Lecture notes: an antibody Fv against a 2Fe-2S iron-sulfur cluster binding domain

The target is a 2Fe-2S iron-sulfur cluster binding domain-containing protein from Chitinophagaceae; the sequence may be one domain of it.

Target sequence: MQQKDISITVLIDEDRYELNTYEREYRNVMALIQDNLCPDEFGECGGQGRCCTCLVEVLNKNIELPAPQGNEAATLAKHHVTGPARRLSCHLLIDRKLNNLEIKLCRE

Starting antibody Fv, heavy chain (HC) then light chain (LC): VH: EVQLVESGGGLMRPGGSLKLSCAASGFTISDYLMSWVRQTPEKRLEWVAYIDPGDGNAYYADTEKGRFTISRDNAKNTLYLQLSSLKIEDTAMYYCVRDDGGDDPFLYWGQGTSVTVSS VL: DIKMTQSPSSMYASLGERVTFTCKASQDIHNYLSWFQQRPGKSPKTLIYRATRLADGVPSRFSGSGSGQDYSLTISSLEYEDMGVYFCLQEFKLPLTFGGGTKLELK

Co-folded model of the target and the binder:
């Protein structure tokens, strides 16, 4: 089986979880979180085309992620989300650049 | 309006190479996850490859690993699939697909371009 | 890889009949399932995404349901234009995988 060589740390409230995965295992970071942690009301946008229920804050100071584009950029703008640290986990694709990513689920 | 128009298909011999194109309109292709999906003569649908928005990292189905290259030209708003070392089993209708990604993964399908590989 | 199973490969129905297609995943895919219609000689067209969401422009006689590993597409009252092949796709894990399709034919 393929080695899980990517580690992603997820903070939910006061709790810290370390998830291990490999490139192309999951569609995106939201799917990884749902399969491993199943957080309440995370990624469960009922009937809407674009929503922010998968919003996370990137806590890493030195990690470079692609800028939001397409549907991600439009959704963030629609909900007045600003700053490069706030991303939709459903648009974070898992590759080697995400190793050691540390993210916090946004409750709101 | 989103439109995807594939071209470049044709009749090829095994071992040959072919470059497929997909002209996109109504959106900027570098902003979206773009995919190639093929349909075999038996009507089975198979995902072939996709290219990430922004950085353009590419990922491939295991069966196409090493023989196919997905790429895009942002100035022409065009997606490409370079097919190399063609095999008879690569015979298919090749579709360009825009994947909206995120929580609402919606696929927009192109018209398709036909590739036939035979001796 | 997640296997998507559609069975039977063909079914027959009369106009006005309620028709249900099924699609089974080899593991929980958390409603990351799309349904496509392919009419004869045409490219696939998205009917349903995220298991239950009706795509714009698709008639309301189409609906999707299910969760976990088991998903269904229903046509409440079959019309002539609904003939074709229906495919499901899981979008939860890579590689993306399609079901084998179910061909719908008129009696």
């Amino acid at each position: 089986m393929q080695q899980k060589d990517i580690s992603i740390t997820v903070l939910i409230d006061e709790d810290r979880y370390e998830l291990n995965t490999y490139e192309r295992e999951y569609r995106n970071v939201m799917a990884l979180i749902q399969d491993n942690l199943c957080p309440d009301e995370f990624g469960e946008c009922g009937g809407q085309g674009r929503c922010c229920t998968c919003l996370v804050e990137v806590l890493n100071k030195n990690i470079e992620l692609p800028a939001p584009q397409g549907n991600e950029a439009a959704t963030l703008a629609k909900h007045h989300v600003t700053g490069p640290a706030r991303r939709l986990s459903c648009h974070l694709l898992i590759d080697r650049k995400l190793n050691n990513l540390e993210i916090k689920l946004c409750r709101e | 309006e989103v439109q995807l128009v594939e071209s470049g298909g044709g009749l090829m011999r095994p071992g040959g190479s072919l470059k497929l194109s997909c002209a996109a309109s109504g959106f900027t292709i570098s902003d979206y996850l773009m995919s190639w999906v093929r349909q075999t003569p038996e009507k089975r649908l198979e995902w072939v490859a996709y290219i990430d928005p922004g950085d353009g990292n590419a990922y491939y189905a295991d069966t196409e690993k090493g023989r196919f290259t997905i790429s895009r030209d942002n100035a022409k708003n065009t997606l490409y699939l370079q097919l190399s070392s063609l095999k008879i089993e690569d015979t298919a209708m090749y579709y360009c697909v825009r994947d909206d990604g995120g929580d609402d993964p919606f696929l927009y399908w192109g018209q398709g371009t036909s590739v036939t590989v035979s001796s | 890889d997640i296997k998507m199973t559609q069975s039977p490969s063909s079914m027959y129905a009369s106009l006005g009949e309620r028709v249900t297609f099924t699609c089974k995943a080899s593991q929980d895919i958390h409603n990351y399932l799309s349904w496509f219609q392919q009419r004869p000689g045409k490219s696939p067209k998205t009917l349903i995404y995220r298991a239950t969401r009706l795509a714009d422009g698709v008639p309301s006689r189409f609906s999707g349901s299910g969760s976990g590993q088991d998903y269904s597409l229903t046509i409440s009252s079959l019309e002539y234009e609904d003939m074709g092949v229906y495919f499901c796709l899981q979008e939860f894990k890579l590689p993306l995988t399609f079901g084998g399709g179910t061909k719908l034919e008129l009696k």

Every structure and every outcome below is a computer's prediction of the interface, not a laboratory measurement. Residues are numbered sequentially along each chain.

The starting design is the first baseline. The first variant combines two mutations, HC D103F in CDR-H3 and LC R53Y in CDR-L2, and scores level with it, so the baseline stays as it is. In the baseline, the side chain of HC Asp103 hydrogen-bonds the backbone of target Cys45, and the residue rests against target Met30. Phe103 instead lies against target Gly47, Asn71, Cys90 and His91. LC Arg53 also bonds the Cys45 backbone, whereas Tyr53 bonds the backbone of target Glu44 and packs against Cys45 and Gln48. Perhaps the new aromatic contacts make up for the lost polar ones.

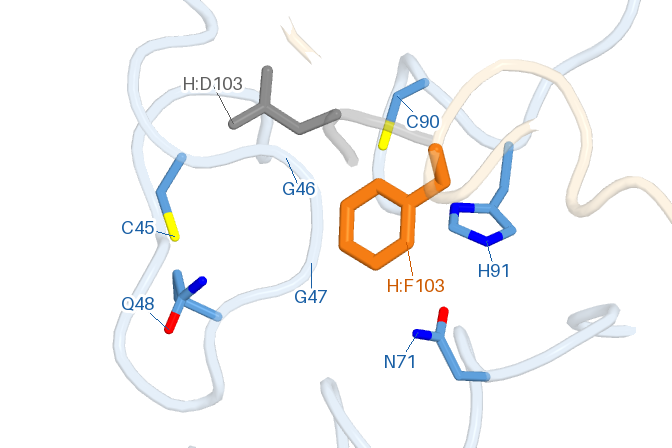
Close-up of HC D103F, with the old side chain in gray, the new one in orange and target residues, including Asn71, Cys90 and His91, in blue. Here and below, any dashes link polar atoms that lie close in one sampled model; the text goes by what most predictions agree on, which may be fewer bonds.

The next variant carries HC D99A and HC D103S, both in CDR-H3, and is expected to be a weaker binder than the baseline, which is kept. HC Asp99 starts out in a salt bridge with target Arg27, and HC Asp103 holds the Cys45 backbone. The variant's placement on the target is too uncertain for its new contacts to be read. Alanine has no charge to offer Arg27, which may account for part of the loss, but the two mutations cannot be separated.

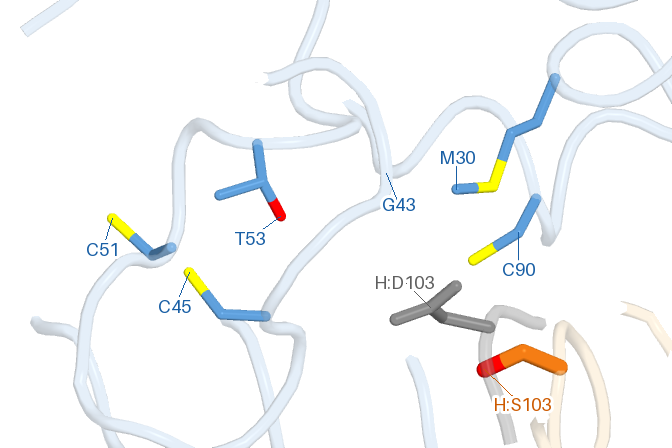
Close-up of HC D103S, with target residues including Met30, Gly43 and Cys45.

A single mutation follows: HC P105V, late in CDR-H3. This variant scores above the baseline and becomes the new baseline, so Val105 is carried forward. Pro105 makes only slight contact with target Arg27, while Val105 packs against it. Elsewhere, HC Asn57 gives up its hydrogen bond to target Asp95. The extra nonpolar contact may help, although one small contact is thin evidence for the whole gain.

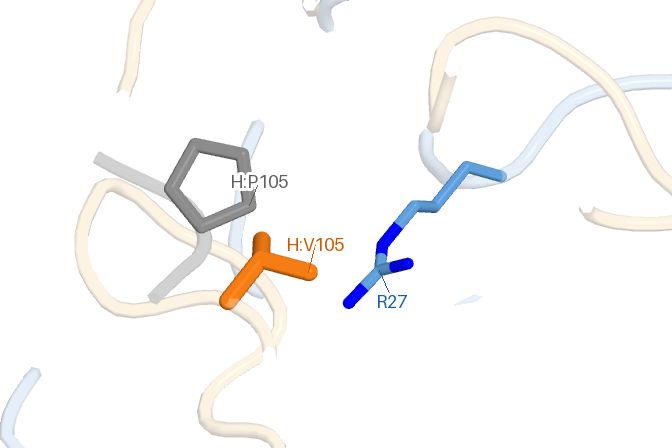
Close-up of HC P105V beside target Arg27.

Now consider HC Y50R in CDR-H2 together with HC D99H in CDR-H3. The pair scores far below the baseline and is dropped. In the baseline, HC Tyr50 hydrogen-bonds target Arg24, and HC Asp99 pairs with target Arg27. No reliable placement is predicted for the variant, so its own contacts are unknown. The likely problem is charge: an arginine is introduced near Arg24, while the acid facing Arg27 is removed. How much each mutation costs remains open.

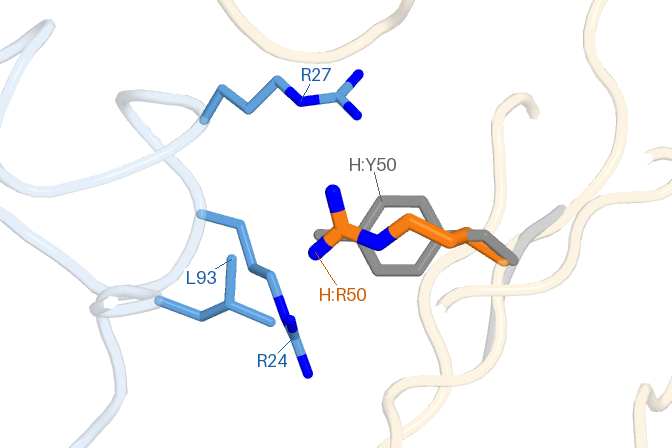
Close-up of HC Y50R, the variant laid onto the earlier design's pose, with target Arg24, Arg27 and Leu93.

HC G54A in CDR-H2 and LC L96R in CDR-L3 are tried together, and the result is expected to be a far weaker binder than the baseline, which stands. Before the change, both residues sit at the edge of the contact: HC Gly54 grazes target Gln69, and LC Leu96 grazes target Arg27. The predicted complex again loses a dependable placement. Putting a positive charge near Arg27 could be unfavorable, but the added methyl group at position 54 was not tested separately.

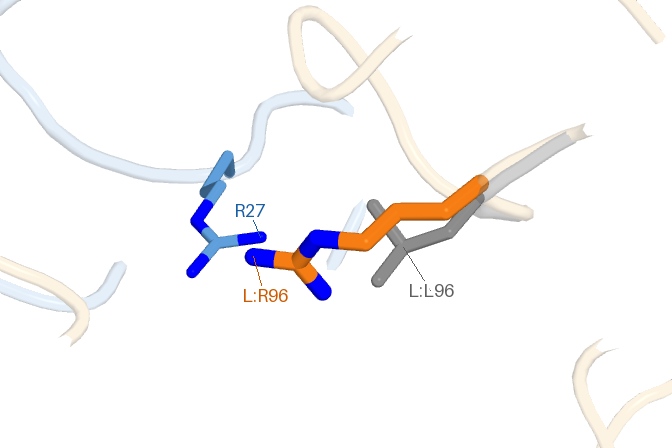
Close-up of LC L96R, the variant laid onto the earlier design's pose, with target Arg27.

The next variant pairs HC D31Y in CDR-H1 with LC E91Q in CDR-L3. It scores about the same as the baseline, and neither mutation is adopted. HC residue 31 bonds backbone to backbone with target Gly70, and that link survives the change to tyrosine. LC residue 91 packs against target Arg27 as glutamate and still does so as glutamine. Since a backbone bond does not depend directly on the side chain, the even result at position 31 is unsurprising.

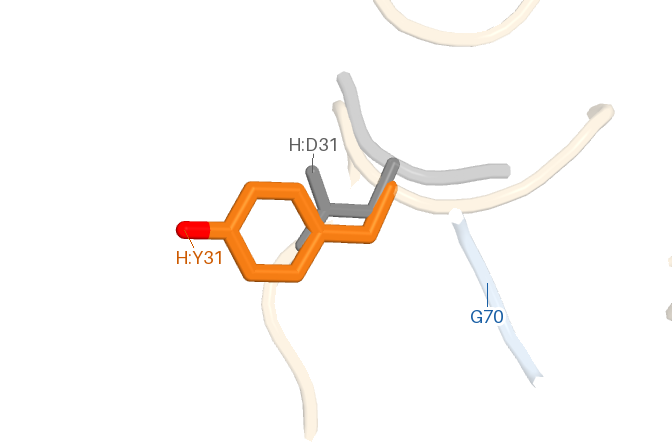
Close-up of HC D31Y beside target Gly70.

LC R53A, alone in CDR-L2, leaves the predicted ranking essentially unchanged, so Arg53 stays. In the current baseline this arginine lies close to target Arg50, a pairing of like charges. Ala53 packs lightly on target Gly46 instead. Nearby, the LC Tyr32 side chain gains a hydrogen bond to the backbone of target Ala31, and LC Leu94 gains a backbone-to-backbone bond with target Glu25. Relief from the like charge may offset the loss of a large side chain.

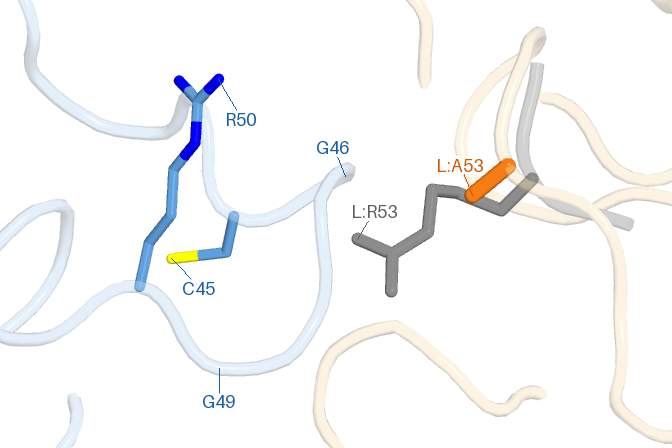
Close-up of LC R53A, with target Cys45, Gly46, Gly49 and Arg50.

LC F92Y, a lone mutation in CDR-L3, scores far below the baseline and is rejected. Phe92 packs against target Tyr26, Ala31 and Asp35, while its backbone bonds that of target Arg27. Tyrosine keeps the ring and adds only a hydroxyl group, yet the model no longer finds a trustworthy placement. The inference is that this nonpolar contact has little room for, or little tolerance of, an added polar group.

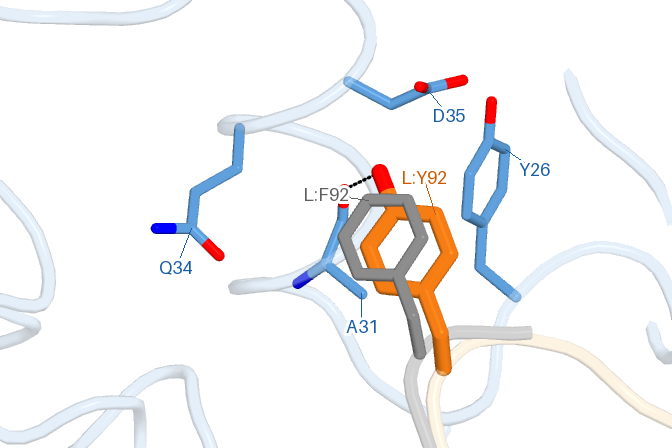
Close-up of LC F92Y, with target Tyr26, Ala31, Gln34 and Asp35.

HC P53Q in CDR-H2 comes together with LC E91Q in CDR-L3. This variant is expected to be a stronger binder than the baseline, and both mutations are carried forward. Curiously, direct contact shrinks at both sites. Pro53 packs on target Gln69, but Gln53 only skims Gln69 and Leu93; Gln91 touches target Arg27 less than Glu91 did. HC Val105 also loses its packing on Arg27, while LC Leu94 gains a backbone bond with target Glu25. The contacts do not clearly explain the gain, and it cannot be assigned to either mutation.

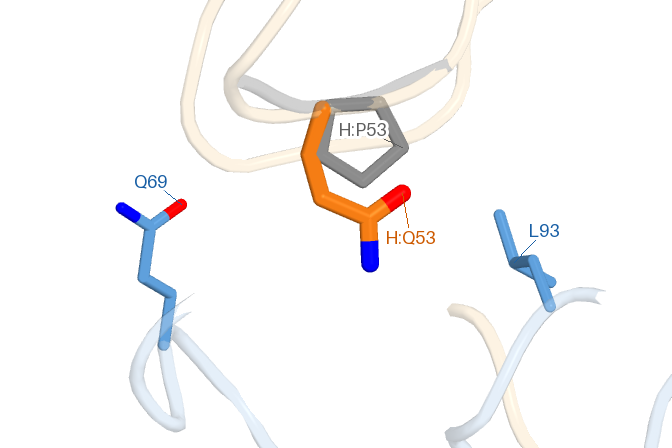
Close-up of HC P53Q, with target Gln69 and Leu93.

Two LC mutations come next: R53N in CDR-L2 and L94M in CDR-L3. Together they score above the baseline, and both enter the new one. Arg53 had been packing on target Gly46; Asn53 makes no lasting contact with the target. Leu94 packs on target Arg24, and Met94 covers both Arg24 and Arg27 while keeping its backbone bond with target Glu25. Methionine's longer, flexible nonpolar side chain may help it span the two arginines, though the gain belongs to the pair as tested.

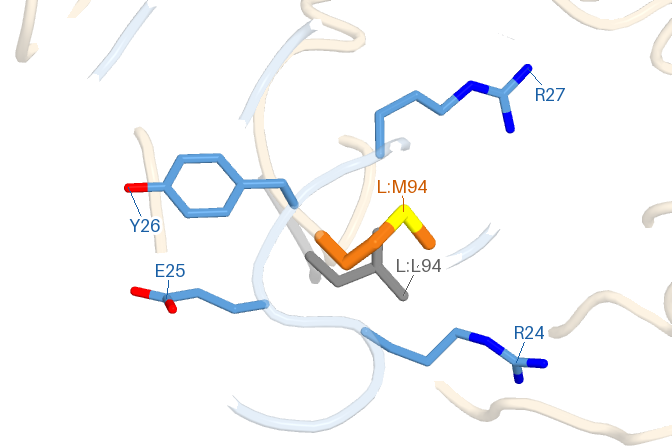
Close-up of LC L94M, with target Arg24, Glu25, Tyr26 and Arg27.

HC S30T in CDR-H1 and HC D100E in CDR-H3 make a variant that scores level with the baseline, which is retained. Residue 30 lies at the margin of target Gln69 with either side chain. Asp100 engages target Asn71 through a backbone hydrogen bond, a further hydrogen bond and packing; Glu100 keeps one hydrogen bond to Asn71 but loses the backbone bond and the packing. Both residues at position 100 are acidic, which may be why the longer one is tolerated.

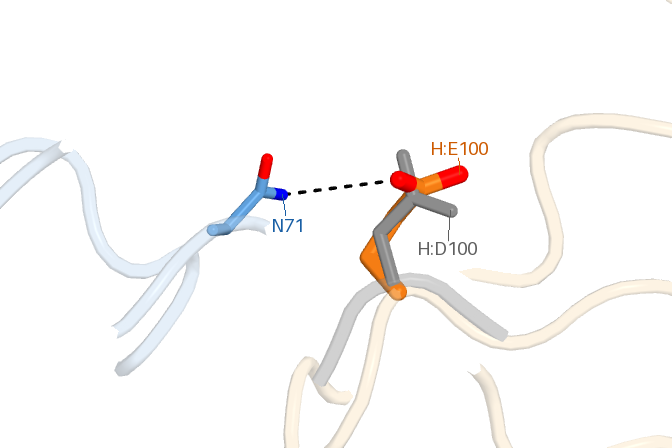
Close-up of HC D100E beside target Asn71.

HC Y50F in CDR-H2 joins LC L96F in CDR-L3, and this variant is expected to be a far weaker binder than the baseline, so neither is kept. Tyr50 both packs on target Arg24 and hydrogen-bonds it; Phe50 retains only the packing. LC Phe96 has no steady contact with the target. HC Val105 and LC Tyr32 now pack on target Arg27, but HC Leu33 loses target Leu93 and HC Asp100 loses its packing on Asn71. The missing hydroxyl at position 50 is a reasonable suspect, with the bulkier residue 96 not excluded.

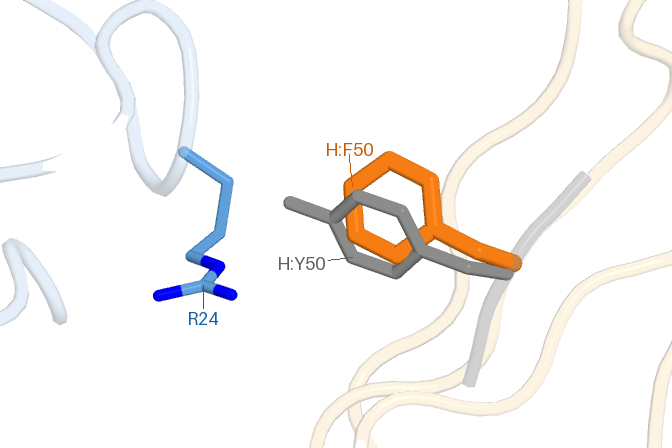
Close-up of HC Y50F, the old binder laid onto the new pose, with target Arg24.

HC F106R, at the end of CDR-H3, is tested alone and scores below the baseline; Phe106 remains. Neither phenylalanine nor arginine touches the target steadily here, yet the whole predicted pose shifts. HC Tyr32 leaves target Gly70, HC Leu33 leaves Leu93, HC Tyr50 loses its bond to Arg24, and HC Asp52 comes near the like charge of target Glu23. Replacing a nonpolar ring with a charged chain probably acts indirectly, by disturbing how the antibody holds its loops.

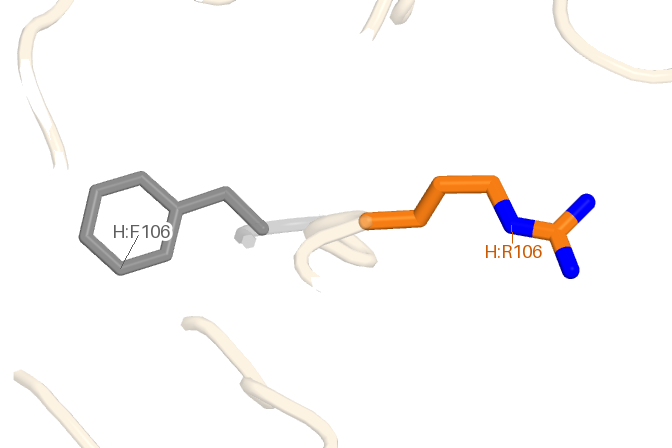
Close-up of HC F106R, the old binder laid onto the new pose; no target residue is close enough to be drawn.

HC I29V in CDR-H1 and LC L33F in CDR-L1 are both away from the target surface. Their variant is predicted to bind about as well as the baseline, which does not change. Nearby contacts trade places: LC Phe92 adds packing on target Gln34, while LC Tyr32 loses its hydrogen bond to that same residue. All four side chains are nonpolar, so the changes are conservative in character, consistent with the even result.

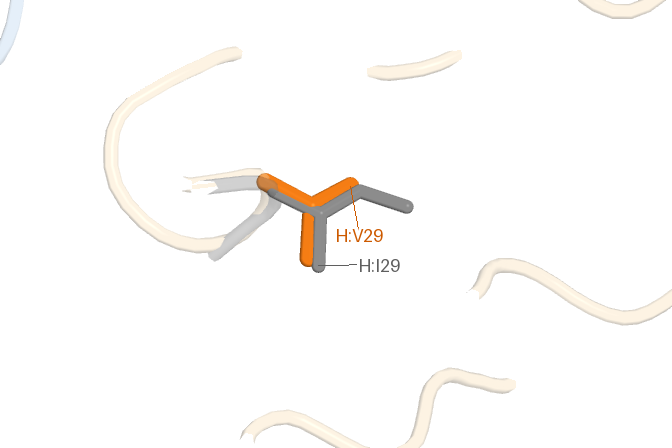
Close-up of HC I29V; no target residue is close enough to be drawn.

In CDR-L3, LC F92L and K93V are introduced together, and the variant neither gains nor loses noticeably against the baseline, which stays. Leu92 keeps the backbone bond with target Arg27 and packs on Ala31 and Asp35, but gives up Tyr26. Val93 still packs on Tyr26 but cannot form the salt bridge that Lys93 makes with Asp35. LC His30 gains a hydrogen bond to Asp35, and HC Val105 packs on Arg27 again. Leucine, also nonpolar, may preserve enough of the contact made by Phe92.

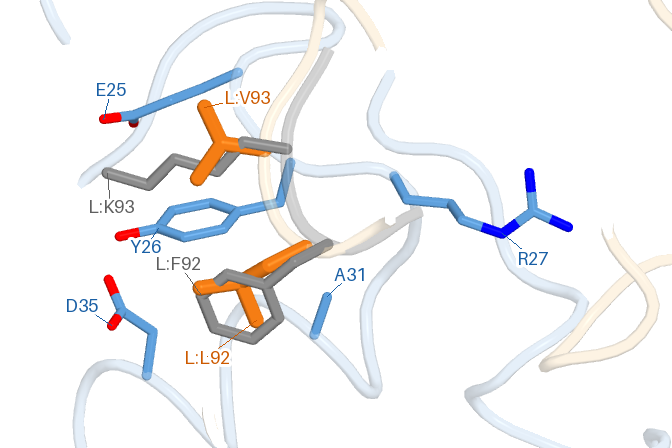
Close-up of LC F92L and K93V, with target Glu25, Tyr26, Arg27, Ala31 and Asp35.

HC D100E is now tested by itself in CDR-H3, and again the prediction is a tie with the baseline, so Asp100 is kept. This time Glu100 only brushes target Asn71 and His91, without the hydrogen bonds or packing of Asp100, and HC Asp52 loses its packing on Leu93. Those losses would suggest a weaker binder, so the contacts do not explain the tie. The retained negative charge may be part of the answer.

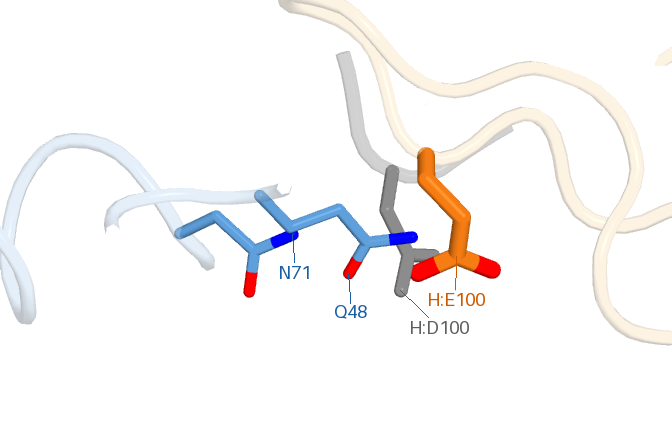
Close-up of HC D100E, with target Gln48 and Asn71.

HC D100L in CDR-H3 and LC F92T in CDR-L3 form a variant that scores far below the baseline and goes no further. Leu100 packs on target His91 but loses every bond to Asn71. Thr92 keeps its backbone bond with Arg27, yet its packing on Tyr26, Ala31 and Asp35 disappears. New bonds from HC Gly54 to Gln69 and from LC His30 to Asp35 do not rescue the prediction. A smaller, more polar residue 92 and an uncharged residue 100 could each contribute to the loss.

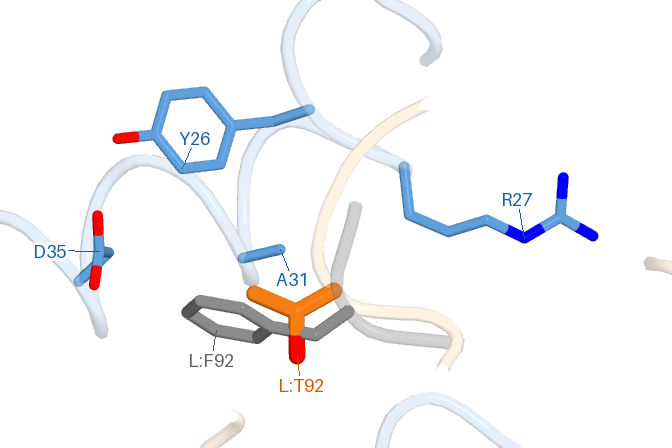
Close-up of LC F92T, with target Tyr26, Arg27, Ala31 and Asp35.

HC S30T is examined alone in CDR-H1. It scores about the same as the baseline, and Ser30 stays. Both side chains are small, carry a hydroxyl group and only graze target Gln69, which fits a neutral outcome. HC Tyr50 loses its packing on target Arg24 in this prediction, with no visible cost.

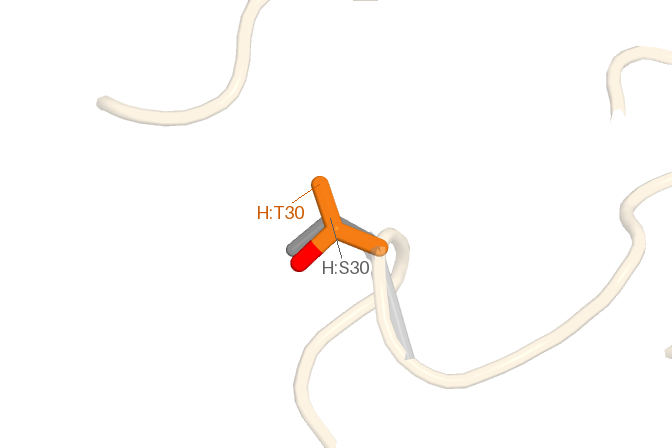
Close-up of HC S30T; no target residue is close enough to be drawn.

The overall best design is the baseline that combines HC P53Q and P105V with LC R53N, E91Q and L94M. It is expected to be a far stronger binder than the starting design, although confidence in its predicted interface is only moderate.

Final design, HC then LC: VH: EVQLVESGGGLMRPGGSLKLSCAASGFTISDYLMSWVRQTPEKRLEWVAYIDQGDGNAYYADTEKGRFTISRDNAKNTLYLQLSSLKIEDTAMYYCVRDDGGDDVFLYWGQGTSVTVSS VL: DIKMTQSPSSMYASLGERVTFTCKASQDIHNYLSWFQQRPGKSPKTLIYRATNLADGVPSRFSGSGSGQDYSLTISSLEYEDMGVYFCLQQFKMPLTFGGGTKLELK

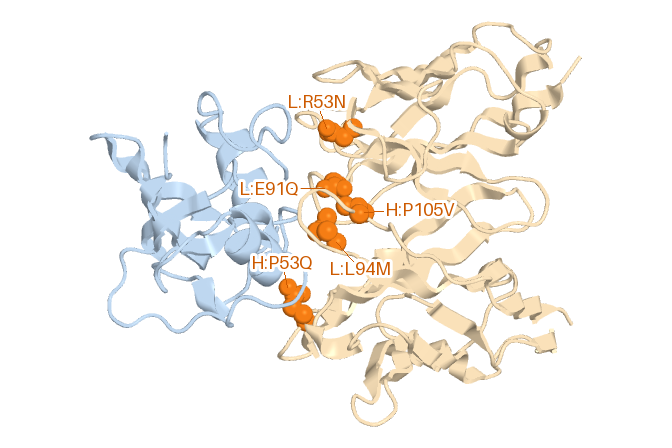
The whole final complex, with the target in pale blue, the binder in pale orange and the side chains that differ from the start as orange spheres.

What does this target want from a binder? Much of its surface here is positively charged, and the predictions favor acids and hydrogen-bonding groups placed against it. HC Asp99 faces target Arg27, and both variants that removed it scored lower, though always alongside another mutation. HC Tyr50 meets Arg24 through its ring and a hydrogen bond; arginine and phenylalanine there both accompanied large losses, again in pairs. In the final model, HC Asp52, Asp55 and Asp104 also form salt bridges, with Arg24, Lys97 and Arg50, but none of these was tested by mutation.

The second need is a nonpolar side chain at LC 92, against Tyr26, Ala31 and Asp35. Phenylalanine serves well, leucine was tolerated alongside K93V, and tyrosine alone was strongly disfavored. Around it, methionine at LC 94 and valine at HC 105 are favored, the first only as part of a pair. HC 100 accepts aspartate or glutamate beside Asn71; leucine appeared only in a variant that fell far behind.

Other positions are more forgiving. LC 53 tolerates alanine, and HC 30 accepts serine or threonine. The things to avoid are new positive charges near Arg24 and Arg27, polar additions at LC 92, and a charged residue at HC 106, which matters even without touching the target.